# Mutating a nanobody against a RelE/ParE family toxin

The target is a type II toxin-antitoxin system RelE/ParE family toxin from Aurantimonadaceae: MARPPVYSRQAEADIRHVFRHSLQLFGPRQARGYSDRIRRACEDLAAGVAKGQAIDRIRAGYLRKLVGSHYVIYRFDDGGRLLVVRILHSRMDLPDHL

The starting binder is a 125-residue nanobody: QVQLVESGGGSVQAGGSLRLSCAASGNTSSRLDMGWFRQGPGKEREGVASIFASDGETYYTDSVKGRFTISQDNAKNTIYLQMNSLKPEDTAMYFCAGFEVVSSGGYFTYTEEYWGRGTQVTVSS

A model of the two together, with the target as the first chain:
């Protein structure tokens, strides 16, 4: 059984912001569904079921995976565990936010 | 087991003000993230304003920003929506909502959601 993702403090804040923004725009059912979609994507990346795109030009060893309107920005720690570093809107300029 | 009761709705002329209240009662182990939603004639329900329990952070939809203010009174388990400079497009049934938050493994989710019955706001031109 794959080890679950670890979320950075900033990723936790990003998750709250994404959920609250979605709640405001689309209501609670859509917000929960979207949040669950992002969570499942993170779990799939940790399990090796899904793979993102390397972004080494921006930050060596980092990857991104598009989920809806957001990129999950992640890397693997020394023990091979997935660390979710940020969850950023896909229109954000990644160098400014990494 | 949590009940939300809205009050303060009514009819006003454009440019007027109203203050909505939402009182929460019942059992909860933590403070709720709370907010106001509205549904106008022939429209889908939309978020208006929310207040985040952990830090008091507030959110507003763009169409009400600068005109509406959400606030809370923790001693009374009540949130308020001060609505100024009202426009006919603000006409809607306004619903109070509350959300219990749990964090598990660093990921946040809402375990329960509660809804009031709504209070009507009508703004005439």
């Amino acid at each position: 059984m794959a080890r679950p993702p670890v979320y950075s403090r900033q990723a936790e804040a990003d998750i709250r912001h994404v959920f609250r923004h979605s709640l405001q725009l689309f209501g609670p059912r859509q917000a929960r569904g979207y949040s669950d979609r992002i969570r499942r994507a993170c779990e799939d990346l940790a399990a090796g079921v899904a793979k993102g795109q390397a972004i080494d030009r921006i930050r060596a060893g980092y990857l991104r995976k598009l989920v809806g309107s957001h990129y999950v920005i992640y890397r693997f720690d020394d023990g091979g565990r997935l660390l979710v570093v940020r969850i950023l809107h896909s229109r954000m300029d990644l160098p400014d936010h990494l | 087991q949590v009940q939300l009761v809205e009050s303060g709705g009514g009819s006003v002329q454009a440019g007027g003000s109203l203050r909505l209240s939402c009182a929460a009662s019942g059992n909860t182990s933590s403070r709720l993230d709370m907010g106001w939603f509205r549904q106008g004639p022939g429209k889908e329900r939309e978020g208006v304003a929310s207040i985040f329990a952990s830090d008091g952070e507030t959110y507003y939809t763009d169409s009400v920003k600068g005109r509406f203010t959400i606030s809370q009174d923790n001693a009374k388990n009540t949130i308020y929506l001060q609505m100024n400079s009202l426009k006919p497009e603000d006409t809607a049934m306004y619903f109070c909502a509350g959300f219990e938050v749990v964090s598990s493994g660093g990921y946040f989710t809402y375990t329960e959601e509660y809804w009031g019955r709504g209070t009507q706001v009508t703004v005439s031109s």

The site is mostly helical. It presents a hydrophobic patch (I15, F19, L23, P28), polar side chains (H17, Q24, S35) and several arginines (R16, R20, R29, R32, R39), with Y7 on a loop. The nanobody meets it with CDR2, CDR3 and a few framework residues. Numbering is sequential along each chain, rather than by an antibody scheme.

All structures and binding changes here are computational predictions, not observations. Each step mutates the baseline, meaning the best design so far, and is compared with it.

1. The first mutation is F99→L in CDR3, where the phenylalanine rests against the target's L23 and P28. Computed binding stays about level, so the starting design remains the baseline. Leucine keeps both contacts and also reaches the target's F19, while the binder's Y110 gains a backbone hydrogen bond to R32. This spot seems to accept an aliphatic side chain as readily as a ring.

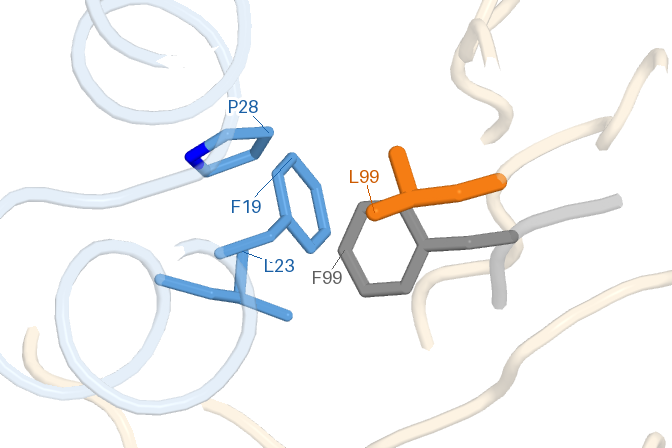
F99→L beside the target's F19, L23 and P28, with the old side chain gray, the new one orange and target residues blue. Throughout, dashed lines are the polar contacts of just the one model drawn; only those that persist from model to model count as bonds in the text.

2. F52→L makes the same exchange in CDR2, replacing a ring that lies against the target's R20. Predicted affinity falls sharply, and the mutation is dropped. The variant cannot be placed reliably on the target. A flat aromatic face can stack with arginine's guanidinium group, and branched leucine is probably a poor substitute.

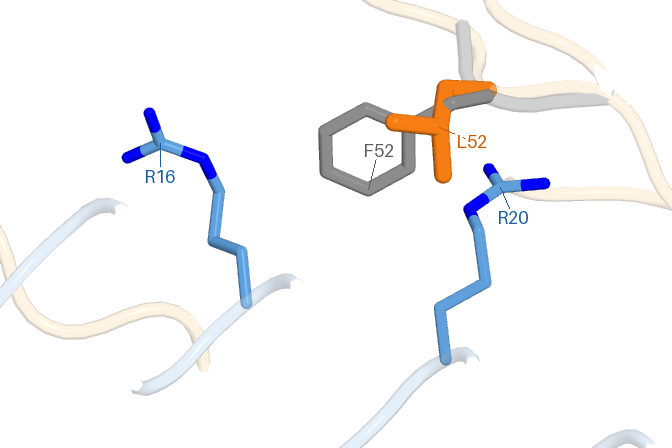
F52→L, overlaid on the baseline's pose, with the target's R16 and R20.

3. S50→R changes a CDR2 serine that hydrogen-bonds to the target's Q24. Computed binding goes far down, so serine stays. No trustworthy complex emerges. Arginine is much longer and may not fit here, and it brings positive charge close to the target's R20.

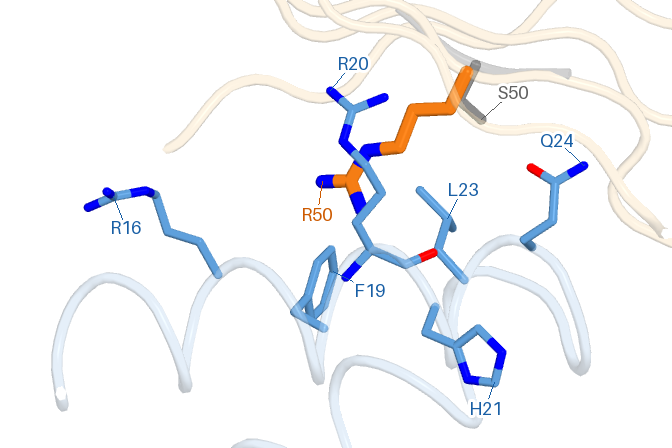
S50→R, overlaid on the baseline's pose, among the target's R16, F19, R20, H21, L23 and Q24.

4. Two CDR2 mutations come together, S50→Y and Y59→F. S50 bonds to the target's Q24, while Y59 hydrogen-bonds to H17 and lies against H17 and R20. The pair brings a large fall in predicted affinity and is discarded. With the binding geometry uncertain, either could be responsible: tyrosine may crowd position 50, and phenylalanine has no hydroxyl to offer H17.

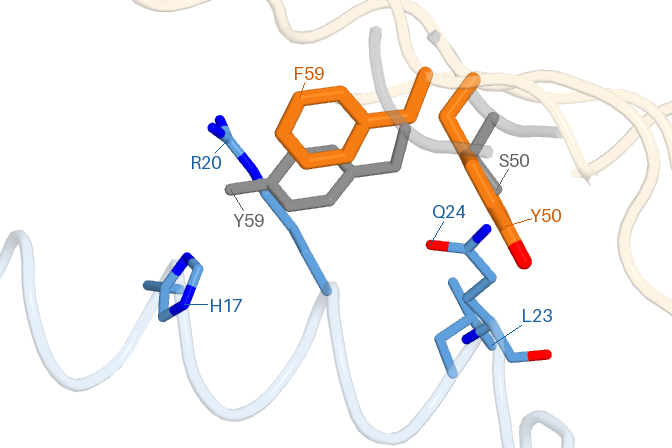
S50→Y and Y59→F with the target's H17, R20, L23 and Q24.

5. Y59→R, made alone, replaces the tyrosine that meets the target's H17 and R20. Predicted affinity rises, and this design becomes the baseline. Arginine keeps a hydrogen bond to H17 and still lies along R20. The contacts do not explain the gain, though a long, flexible side chain may reach H17 at a better angle than a rigid ring can.

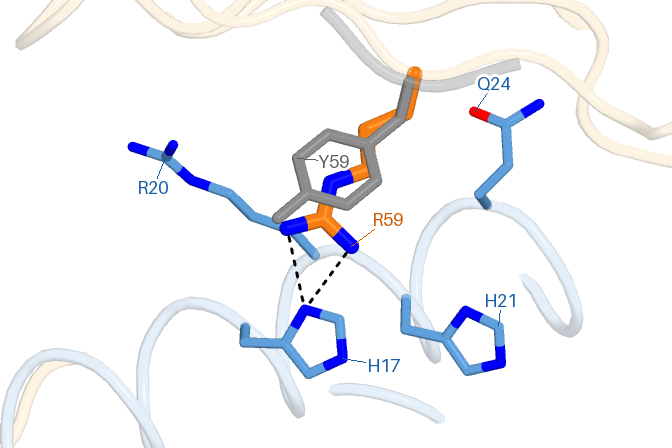
Y59→R with the target's H17, R20, H21 and Q24.

6. This step combines R59→V with G106→K. R59 engages the target's H17 and R20, and G106, in CDR3, only grazes Y7, E12 and I15. Computed binding goes down, and neither mutation is kept. Valine touches H21 and Q24 instead, while lysine settles against Y7 and E12 without forming a salt bridge. Losing the H17 hydrogen bond is a plausible cost, but the two effects cannot be separated.

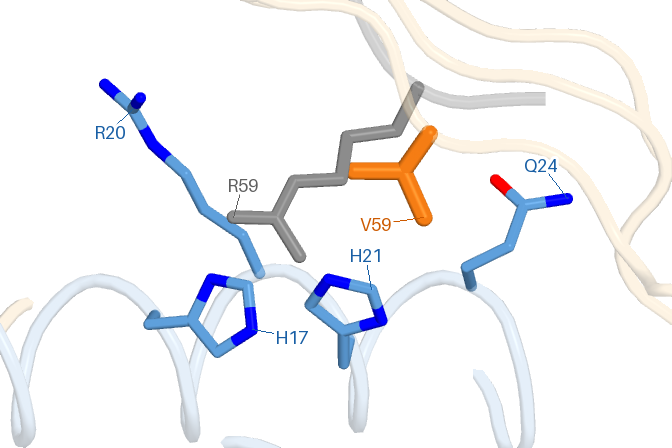
R59→V with the target's H17, R20, H21 and Q24.

7. S54→N alters a CDR2 serine that hydrogen-bonds to the target's R20, and R59→Y restores the original residue beside H17 and R20. Predicted affinity falls steeply, leaving the baseline unchanged. Tyrosine still bonds to H17, but asparagine makes no lasting contact, and the binder's Y110 slips off L23. Undoing step 5 presumably accounts for some of the drop, and the missing bond to R20 may add to it.

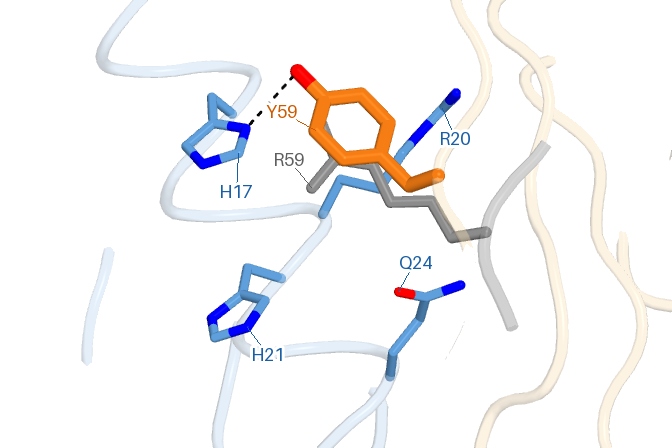
R59→Y, one of this step's mutations, near the target's H17, R20, H21 and Q24.

8. R59→Y, at the contact with H17 and R20, is now paired with F99→G, which removes the ring resting on the target's L23 and P28. Down goes computed binding, by a wide margin, and both are set aside. Glycine scarcely reaches P28, the binder's F37 shifts from L23 to G27, and its E113 loses a salt bridge to R32. The reversal at 59 shares the blame, but glycine probably leaves a hydrophobic gap that phenylalanine or leucine can fill.

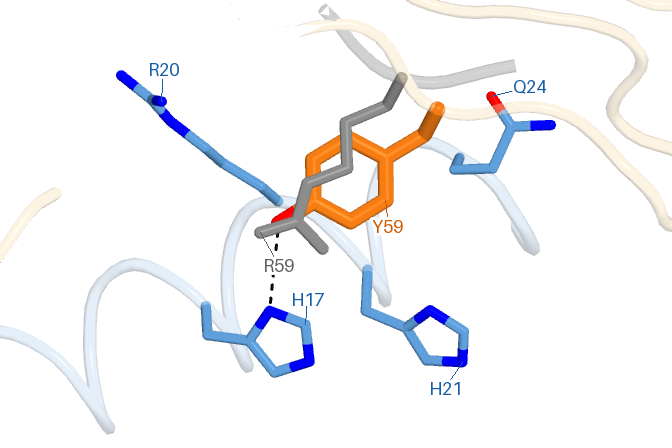
R59→Y shown against the target's H17, R20, H21 and Q24.

9. R59→Y, again beside H17 and R20, is joined by Y107→D. This CDR3 tyrosine lies against the target's Y7, I15, S35 and R39, and hydrogen-bonds to both the side chain and backbone of S35. Predicted affinity falls a long way, so the baseline stands. The variant has no well-defined placement. It differs from the starting design only by Y107→D, which points to the aspartate: it is likely too short and polar to replace the ring, even with R39 nearby.

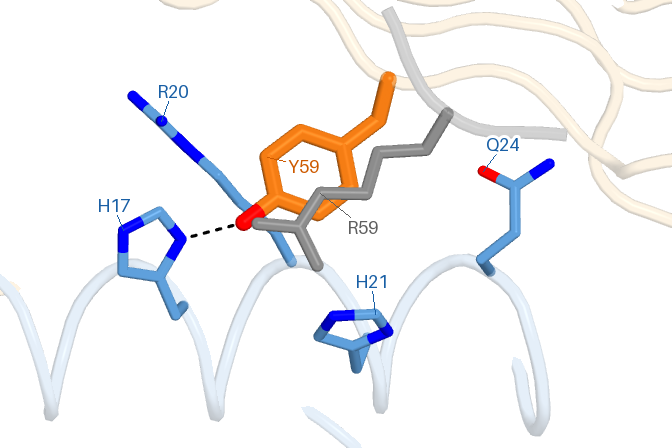
R59→Y alongside the target's H17, R20, H21 and Q24.

10. E113→F changes a CDR3 glutamate that touches the target's P28 and forms a salt bridge with R32. Computed binding hardly moves, and glutamate is retained. Phenylalanine lies against P28, R29 and R32, and the binder's Y110 adds a backbone hydrogen bond to R32. These contacts may offset the salt bridge, or the bridge may contribute little to begin with.

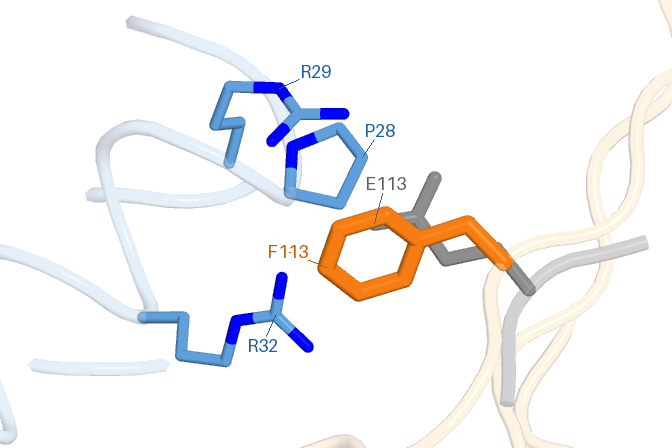
E113→F with the target's P28, R29 and R32.

11. F52→L and Y107→D are made together. In this baseline, F52 contacts the target's R20 and L23, and Y107 spans Y7, I15, S35 and R39. The result is a large fall in predicted affinity, and neither is carried forward. No dependable pose is found, as in steps 2 and 9. That fits a need for both rings, although this step cannot weigh one against the other.

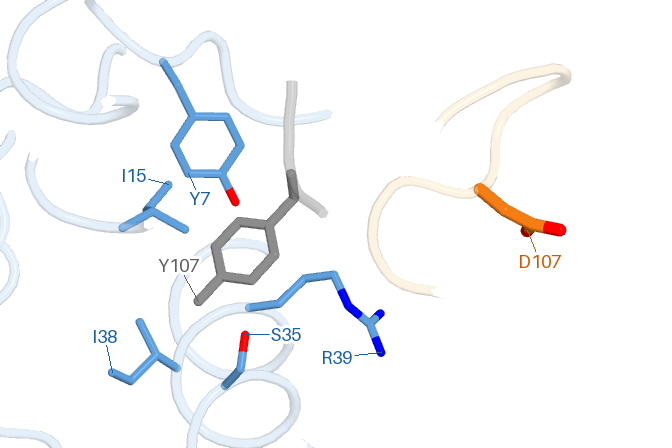
Y107→D, overlaid on the baseline's pose, with the target's Y7, I15, S35, I38 and R39.

12. G106→R puts a long, positive side chain where glycine just brushes the target's Y7, E12 and I15. Computed binding goes down heavily, so glycine stays. Arginine makes only glancing contact with Y7 and E12. Elsewhere, the binder's S50 and Y107 gain hydrogen bonds, while F37 leaves L23 and E113 loses its bridge to R32. These mixed changes offer no clear explanation, but the loop may need glycine's backbone freedom.

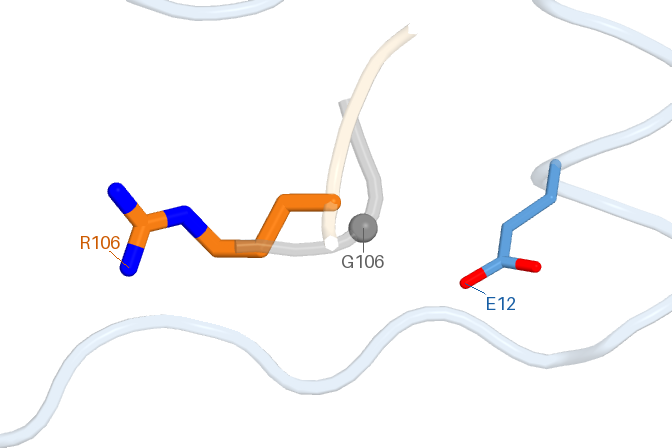
G106→R with the target's E12.

13. D55→E lengthens a CDR2 side chain that forms a salt bridge with the target's R20. Predicted affinity falls, and the baseline keeps aspartate. Glutamate bridges to both R16 and R20, but the binder's neighboring S54 loses its hydrogen bond to R20. The shorter acid probably holds R20 in a better arrangement, showing that an extra salt bridge need not be a net gain.

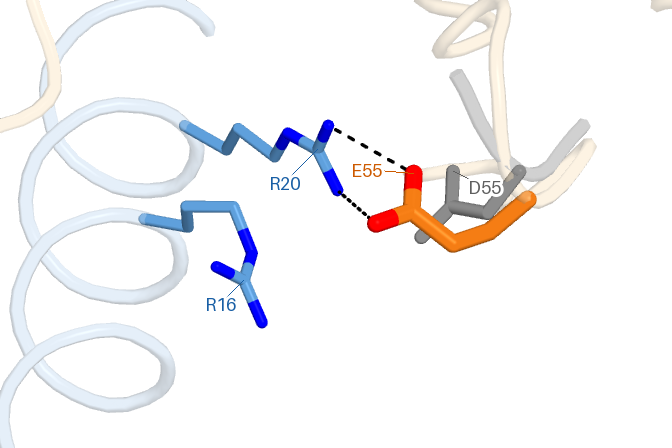
D55→E with the target's R16 and R20.

14. G106→Q and E113→R alter two parts of CDR3. G106 skims the target's Y7, E12 and I15, while E113 touches P28 and pairs with R32. Computed binding goes down markedly, and the pair is discarded. The predicted complex is too uncertain to inspect. Arginine at 113 could repel the target's R29 and R32, and losing glycine could strain the loop, but neither cause is isolated.

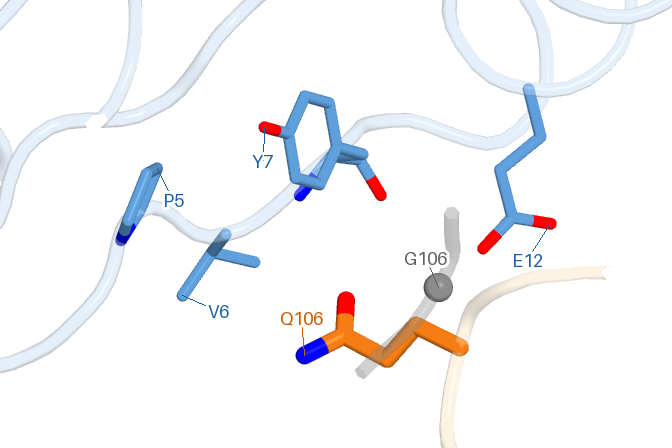
G106→Q, overlaid on the baseline's pose, with the target's P5, V6, Y7 and E12.

15. F108→I replaces a CDR3 ring that sits against the target's R16 and F19. Computed binding goes up, giving a new baseline with R59 and I108. Isoleucine keeps only the F19 contact, and the binder's Y107 gains a hydrogen bond to Y7. The F37 contact with L23 and the E113 bridge to R32 disappear, so neither seems essential. The smaller residue may let the loop settle differently, though step 12 shows the same shifts with the opposite outcome.

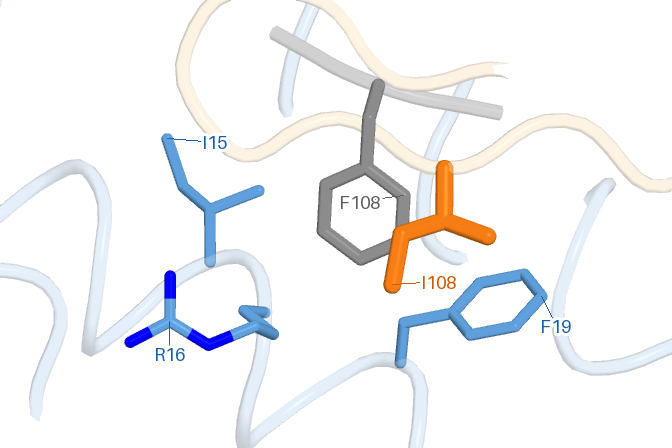
F108→I with the target's I15, R16 and F19.

16. V102→G removes a CDR3 side chain that has no consistent contact with the target. Predicted affinity falls, so valine remains. Glycine makes no lasting contact either, and the only addition is the binder's Y107 touching I38. The contacts leave the drop unexplained; valine may help the loop hold its shape.

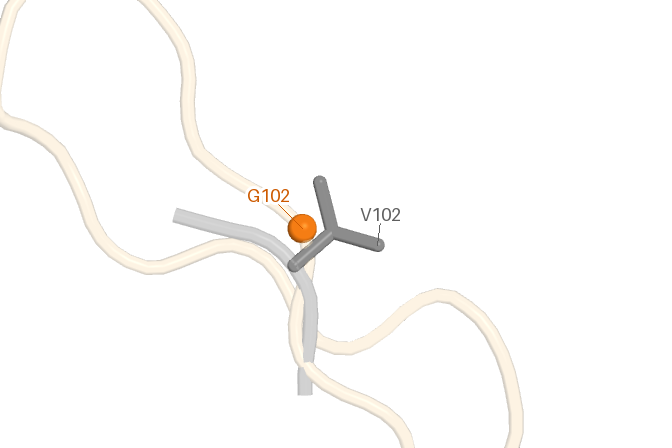
Close-up of V102→G, with no target residue near enough to be drawn.

17. I108→F restores the ring where isoleucine touches the target's F19, and Y110→P replaces a CDR3 tyrosine lying on F19 and L23. Predicted affinity rises, and both mutations are kept. F108 regains R16, while proline nestles against F19, P28 and R32. In the framework, G47 forms a backbone-to-backbone hydrogen bond with the target's L25, and F37 meets G27. S50 now touches Q24 without a hydrogen bond, and F52 leaves L23. Only Y110→P separates this design from the step 5 baseline, so proline accounts for the gain over that design, perhaps by stiffening CDR3 and letting the framework sit closer.

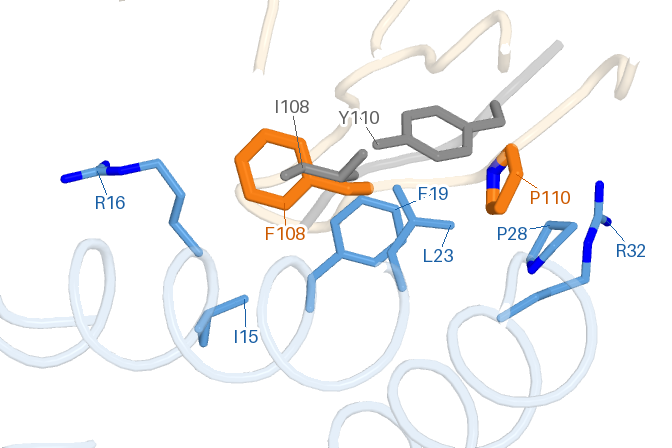
Y110→P and I108→F with the target's I15, R16, F19, L23, P28 and R32.

The step 17 design is the best overall. It differs from the start by Y59→R and Y110→P, its computed binding is far better, and its interface is predicted with confidence.

Its sequence is: QVQLVESGGGSVQAGGSLRLSCAASGNTSSRLDMGWFRQGPGKEREGVASIFASDGETRYTDSVKGRFTISQDNAKNTIYLQMNSLKPEDTAMYFCAGFEVVSSGGYFTPTEEYWGRGTQVTVSS

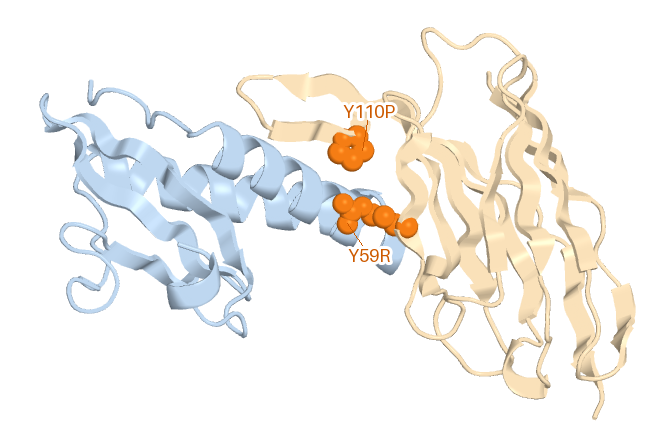
The final complex, with the target pale blue, the binder pale orange and side chains that differ from the start as orange spheres.

The predictions favor a binder whose CDR2 surrounds the target's R20, with an aromatic ring at 52, serine at 54 and a short acid at 55. E57 supplies another salt bridge, though it is never varied. Position 59 does best with arginine hydrogen-bonding to H17, and position 50 appears to need a small residue beside Q24, where the framework backbone also grips the target.

In CDR3, the predictions favor hydrophobic cover for the target's F19, L23 and P28: phenylalanine or leucine at 99, phenylalanine or isoleucine at 108, and proline at 110. Isoleucine does better at 108 alongside Y110, but is untested with proline. Tyrosine suits 107, against the target's Y7, I15 and R39, while 113 accepts either glutamate or phenylalanine. The predictions argue against bulk at 50, losing the rings at 52 or 107, lengthening D55, and probably glycine at 99 or positive charge at 113. They also favor leaving V102 and G106 alone, even though these residues make little contact with the target.